Engineer: The target is an SRPBCC family protein from Micrococcales, with this sequence: MRLQRIVTVEKPLEKVFAYLSDFTTTTEWDPGTVRTVRTSGDGGFGTEYQNTSTFAGRQTELTYVVVDLVPNRHISLRGENKTVIANDTMTFREAGGKTEVTYTADFTFKGITRFIAPFLKPAFTRLGDEAETGMASALARL

The starting design is an 82-residue minibinder: MRGAARSPEDERRLARFKRLSRFLARLQKRRDGDDNTAAFLAAFIEVAESPEDLEERFRRLLRRLREDYPEPAEAVEAELAR

Backbone model:
């Protein structure tokens, strides 16, 4: 299951990248995130985060690792727990004097959730819409 | 399911599906130590538009489960027959 959202803001690309590449800021801009805490590393390749999120009134946790990073261009994180693998990529470019952020989340479900997850596309779509709104709002305040 | 007034019959159908979902989640936790199935099944109930929609979705889920997870599917079907 793949979600992709694009946010465009009138802010410097380097400032937008510095904010979003610190994955702990999902605590600030993603309504679905209870908290994201850095557990290892300095924000570069191999940095680990523990993410706690809500889904349908229940908490879920993922361990994220930075698996690719090119300053001011993109960052990729791989999140995992017993139920899901989430491959998250943010890409950054200037377009028409603005900074454009493309957030792509690619979910691979494990075990029985492989058969439940297709029915949940509306719930994931809603999470994506809320996250897009939250990101746009946070970036506007930079 | 959102916002609609529900008849006593609709409430009973919803309660039954919630019970079945908890039962399935408990089976999966016992087998695999997986706590996340409960969250997915709670969302499965929440995104349904009506009791009729939920019943159809649950039927489709069970059909899929019987192919790859026959023991959990059979246990849920037996619980339904009670």
């Amino acid at each position: 299951m793949r979600l992709q959202r694009i946010v465009t803001v009138e802010k410097p690309l380097e400032k937008v990248f510095a904010y979003l590449s610190d994955f702990t800021t999902t605590t600030e801009w993603d309504p679905g995130t209870v908290r994201t805490v850095r557990t290892s590393g300095d924000g570069g390749f191999g940095t680990e985060y523990q993410n706690t999120s809500t889904f349908a009134g229940r908490q879920t946790e993922l361990t994220y690792v930075v698996v690719d990073l090119v300053p001011n261009r993109h960052i990729s994180l791989r999140g995992e727990n017993k139920t899901v693998i989430a491959n998250d990529t943010m890409t950054f470019r200037e377009a028409g004097g603005k900074t454009e952020v493309t957030y792509t989340a690619d979910f691979t479900f494990k075990g029985i959730t492989r058969f439940i997850a297709p029915f949940l596309k509306p719930a994931f779509t809603r999470l994506g819409d809320e996250a897009e709104t939250g990101m746009a709002s946070a970036l506007a305040r930079l | 399911m959102r916002g609609a007034a529900r008849s006593p019959e609709d409430e009973r159908r919803l309660a039954r599906f919630k019970r079945l979902s908890r039962f399935l989640a408990r089976l999966q936790k016992r087998r695999d130590g997986d706590d996340n199935t409960a969250a997915f099944l709670a969302a499965f109930i929440e995104v349904a538009e009506s009791p009729e929609d939920l019943e159809e979705r649950f039927r489709r889920l069970l059909r899929r489960l019987r192919e790859d997870y026959p023991e959990p599917a059979e246990a849920v079907e037996a619980e339904l027959a009670r």

Where does it sit on the target?

Analyst: The site combines a largely hydrophobic helical stretch, including target I112, F115, I116, F119 and L120, with strands and loops bearing F55, R58, T60 and T83. The binder covers it mainly with helices 2 and 3 and their neighboring loops. All structures and outcomes here come from computational prediction, with no experimental confirmation.

Engineer: Each step alters the best design so far, the baseline. What does T37A do in binder helix 2?

Analyst: Predicted affinity rises. Threonine only grazes target I112 and T113, whereas alanine makes a backbone hydrogen bond to target T83. The smaller side chain may let this segment settle differently, since binder N36 also trades target T83 for N81 and the backbone of E61. A37 joins the baseline.

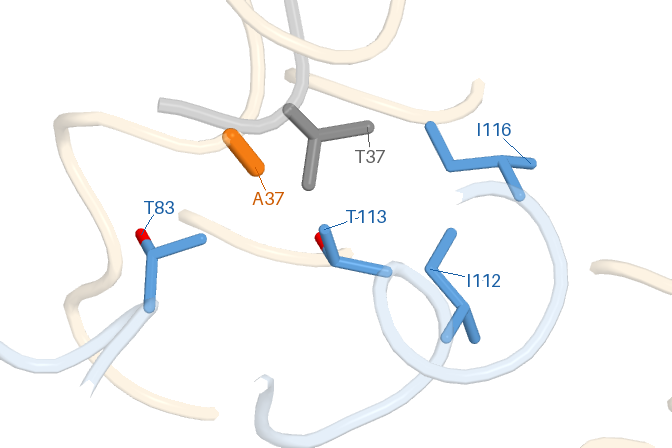
T37A is shown with the old side chain in gray, the new one in orange, and target T83, I112, T113 and I116 in blue. Here and below, any dashes link polar atoms that lie close in one sampled model; only those that persist from model to model count as bonds in the text.

Engineer: What about D68Q, in the loop after helix 3?

Analyst: It is expected to reduce affinity sharply. In this baseline the aspartate has no stable target contact, while glutamine rests against target F115. Elsewhere, binder F40 exchanges target T113 for T60, and binder D34 shifts toward target K82. These small rearrangements do not explain so large a loss.

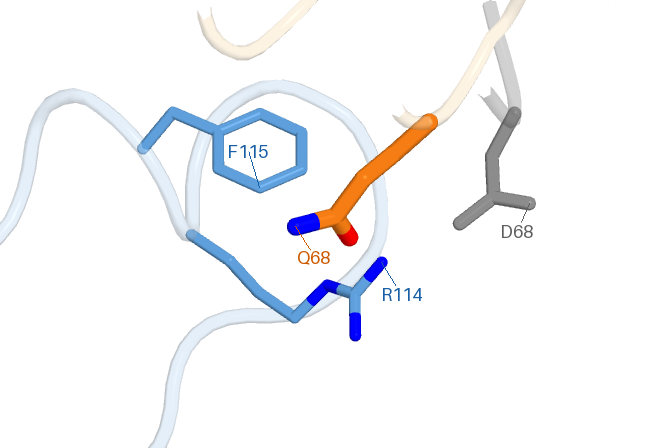
D68Q is shown with target R114 and F115.

Engineer: How does R31I in helix 1 fare?

Analyst: Predicted affinity falls steeply. The arginine makes no lasting contact with the target, yet with isoleucine the binder cannot be placed reliably. A branched hydrophobic residue might disturb the binder's own helix, but that is an inference.

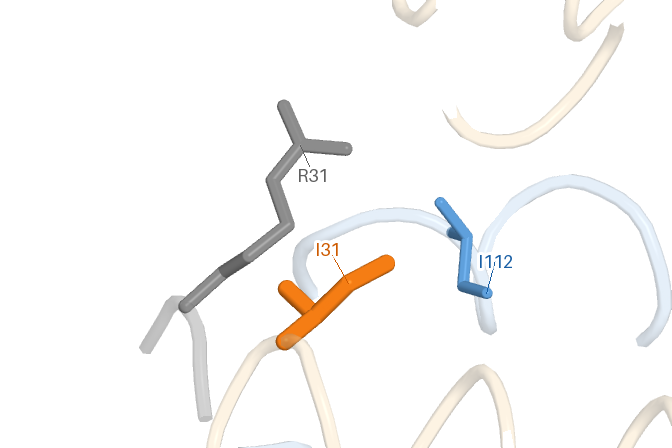
R31I appears beside target I112.

Engineer: And S21H, in the same helix?

Analyst: A large fall in predicted affinity follows. Serine has no consistent target partner, and the histidine variant has no dependable binding arrangement. The interface contacts offer no explanation.

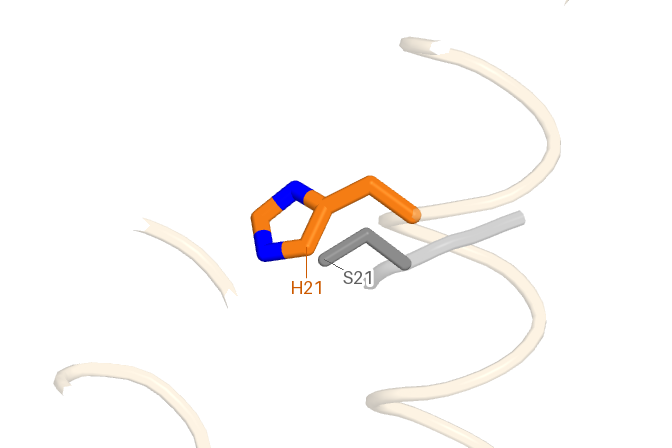
S21H is shown with no target residue close enough to draw.

Engineer: What happens with R64I in helix 3?

Analyst: Predicted affinity falls. Both side chains lie against target F115, though arginine's long, flexible chain may fit the ring better. Farther away, binder D34 loses its hydrogen bond and packing with target T83 while that loop gains other contacts, so the cause may not be local.

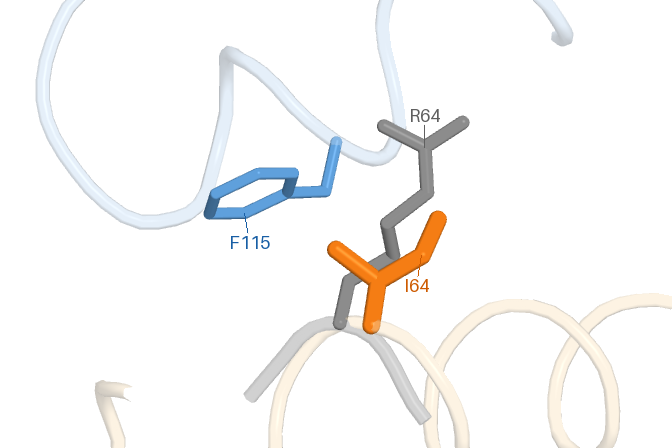
R64I is drawn with target F115.

Engineer: What does A38D do in helix 2?

Analyst: It is expected to enhance affinity. Alanine hardly reaches target R58, but aspartate forms a salt bridge with it. Pairing opposite charges plausibly outweighs the loss of the backbone hydrogen bond between binder A37 and target T83. The baseline now carries A37 and D38.

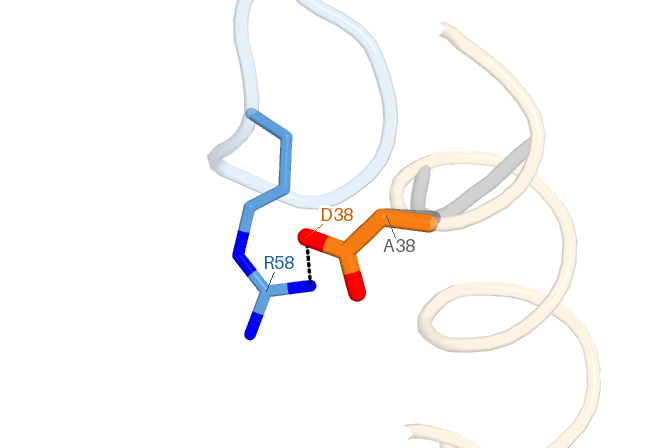
A38D is shown next to target R58.

Engineer: How does D68Q behave on this baseline?

Analyst: Predicted affinity again falls a long way. The aspartate still has no regular target contact, and this time the variant has no trustworthy placement. The loss on both baselines suggests that D68 matters within the binder, perhaps through its charge.

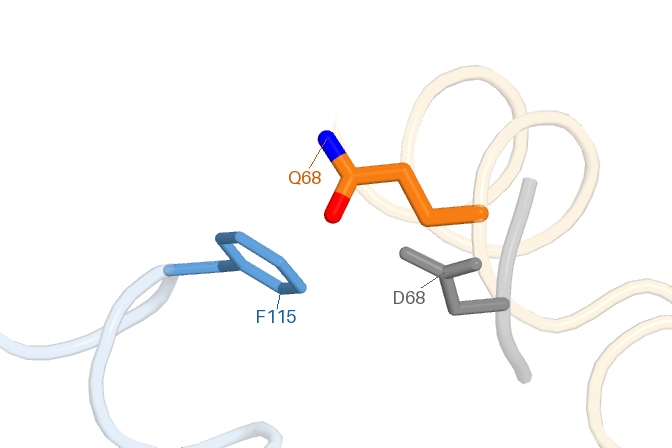
The D68Q variant is laid onto the earlier design's pose, with target F115.

Engineer: What about F44M in helix 2?

Analyst: This substitution is expected to reduce affinity greatly. Methionine touches target I116 and F119, just as phenylalanine does, but a flexible chain probably replaces a flat, rigid ring poorly. Despite some new hydrogen bonds elsewhere, binder L65 loses target F115 and binder Y69 loses target G111.

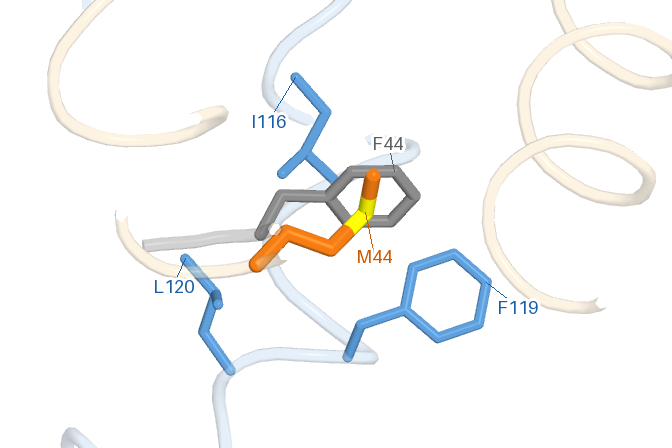
F44M appears with target I116, F119 and L120.

Engineer: And Q28I in helix 1?

Analyst: Here predicted affinity falls. Either residue contacts target I112, so the more hydrophobic one finds no new partner, and it gives up a side chain able to hydrogen bond. Binder D34 also loses target K82 and T83, which added packing elsewhere apparently does not offset.

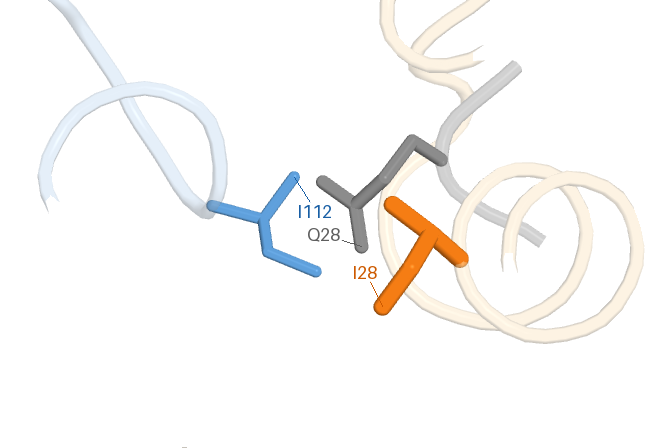
Q28I is drawn beside target I112.

Engineer: What comes of D38Y in helix 2?

Analyst: Predicted affinity falls heavily. Tyrosine lies against target R58, but the salt bridge is gone. Since aspartate outperforms both alanine and tyrosine, negative charge seems to matter more here than contact area.

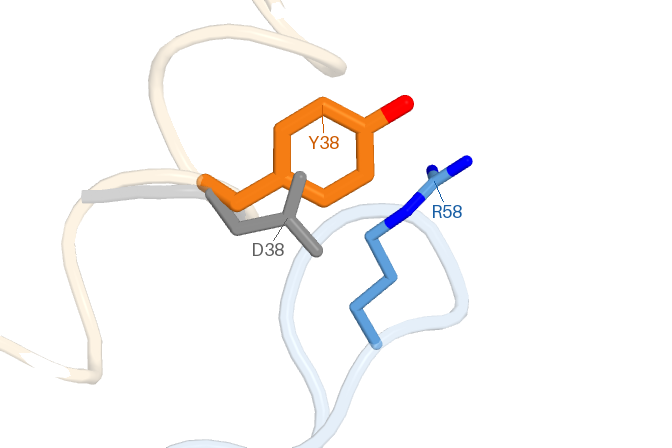
D38Y is shown with target R58.

Engineer: How about A42V, a turn along that helix?

Analyst: It is expected to reduce affinity by a wide margin. Alanine already touches target R58, and valine keeps that contact while adding target A56. The extra contact does not account for the result. Valine's branching may crowd the arginine, and it is less favorable in a helix.

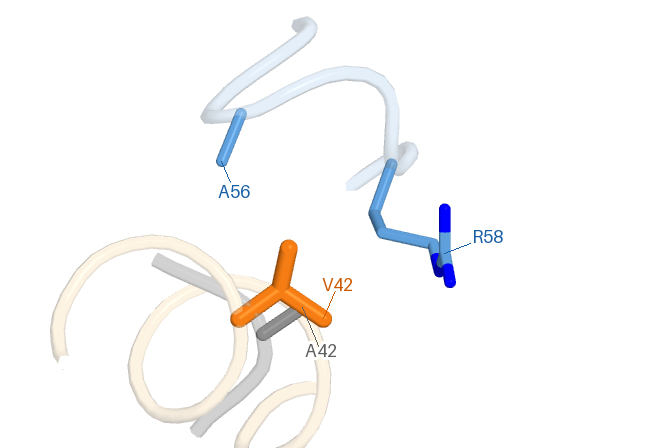
A42V appears alongside target A56 and R58.

Engineer: What does F40E do, also in helix 2?

Analyst: Predicted affinity falls drastically. The phenylalanine nestles among target F55, T83, F109, T113, L120 and F124, whereas the glutamate variant finds no convincing position on the target. Removing the ring and burying a charge in this mostly nonpolar pocket is the likely cost.

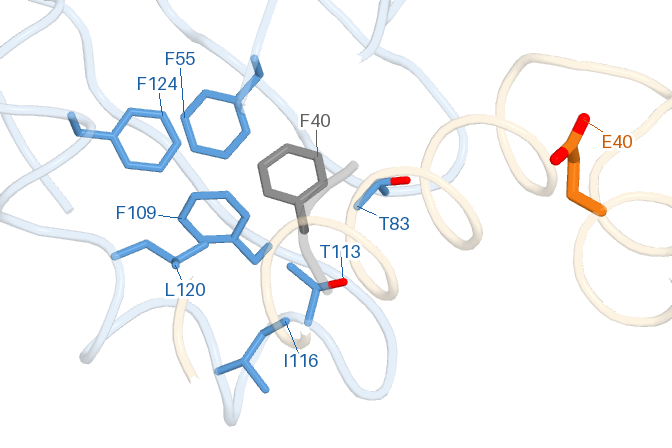
The F40E variant is laid onto the earlier design's pose, with target residues including F55, F109, L120 and F124.

Engineer: And A43L, on the same helix?

Analyst: The step brings a large fall in predicted affinity. Alanine fits against target F55 and L120. Leucine keeps L120 and reaches target A56, A123 and F124, but loses F55. Binder Q28, F40 and Y69 also shed contacts, suggesting that the added bulk nudges the binder out of place.

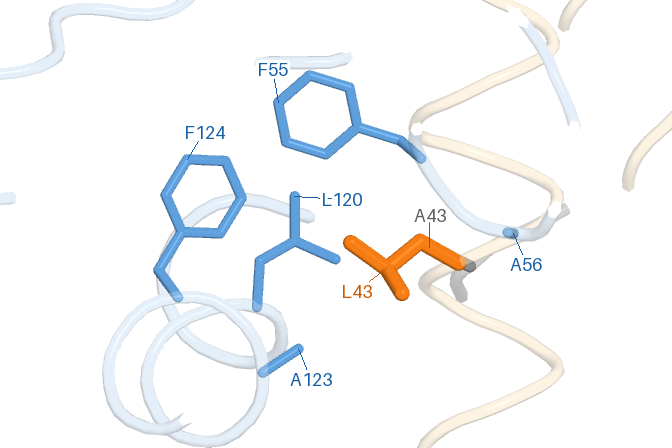
A43L is shown among target F55, A56, L120, A123 and F124.

Engineer: What happens with F44E?

Analyst: Glutamate is expected to reduce affinity severely. The original ring lies on target I116 and F119, and the variant cannot be positioned with any certainty. A carboxylate probably suits that oily surface poorly. Together with the methionine result, this points to a preference for the aromatic ring.

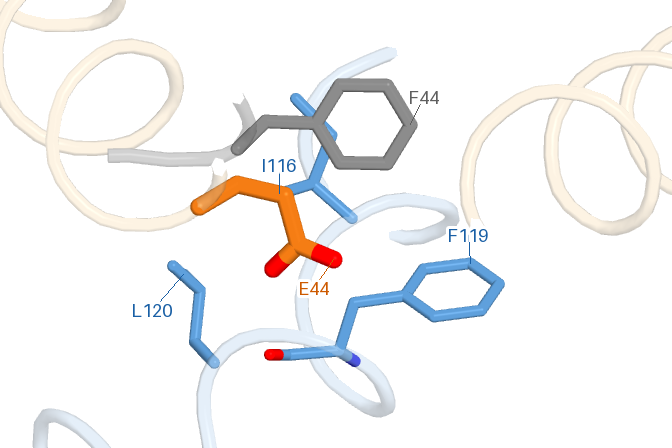
The F44E variant is overlaid on the earlier design's pose, with target I116, F119 and L120.

Engineer: What about D35G, in the loop before helix 2?

Analyst: Predicted affinity rises. Aspartate has no persistent target contact, while glycine makes backbone hydrogen bonds to target N81 and T83. Glycine allows backbone angles that other residues disfavor, which may let the loop approach. Binder D34 releases target K82 and T83, but binder Q28 gains hydrogen bonds to the target backbone at K110, I112 and T113. G35 joins A37 and D38 in the baseline.

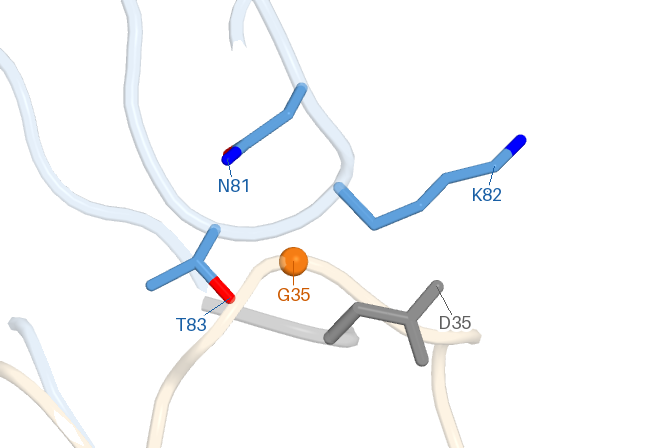
D35G is shown with the old binder laid onto the new pose, beside target N81, K82 and T83.

Engineer: How does L65Q in helix 3 fare?

Analyst: Predicted affinity falls sharply. Leucine sits against target I112 and F115, and with glutamine no reliable complex emerges. A polar amide is probably a poor replacement in this hydrophobic contact.

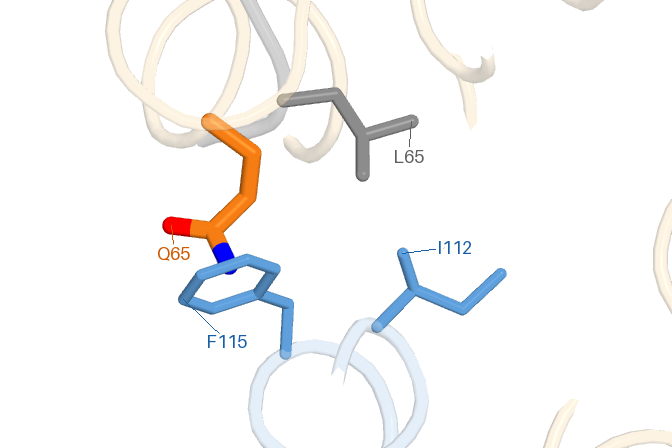
The L65Q variant is laid onto the earlier design's pose, with target I112 and F115.

Engineer: Which design comes out best overall?

Analyst: The one carrying D35G, T37A and A38D. Its predicted affinity is far above the starting design's, and its interface is modelled with confidence. Its sequence is: MRGAARSPEDERRLARFKRLSRFLARLQKRRDGDGNADAFLAAFIEVAESPEDLEERFRRLLRRLREDYPEPAEAVEAELAR

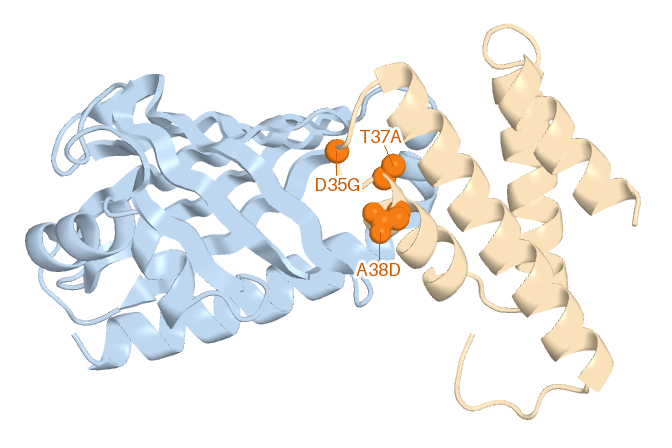
The whole final complex is shown with the target in pale blue, the binder in pale orange, and the side chains that differ from the start as orange spheres.

Engineer: So what does this target want from a binder?

Analyst: The predictions favor a hydrophobic center: aromatic binder F40 in the pocket around target F55, F109 and L120, aromatic binder F44 on target I116 and F119, and binder L65 on target I112 and F115. Binder L41, L61 and Y69 extend that surface, though no step tests them. Beside the rings, small alanines are preferred at binder positions 42 and 43.

At the polar edge, the predictions favor binder G35 for backbone hydrogen bonds, a small residue at 37, and a negative charge at 38 facing target R58. Binder Q28, which hydrogen bonds to the target backbone, and binder R64, which lies on target F115, both do better than isoleucine.

They argue against charged or polar residues in the hydrophobic center, methionine at binder position 44, and extra bulk at 42 or 43. They also favor keeping binder S21, R31 and D68, where the substitutions tried greatly reduce predicted affinity even though those residues have no stable hold on the target.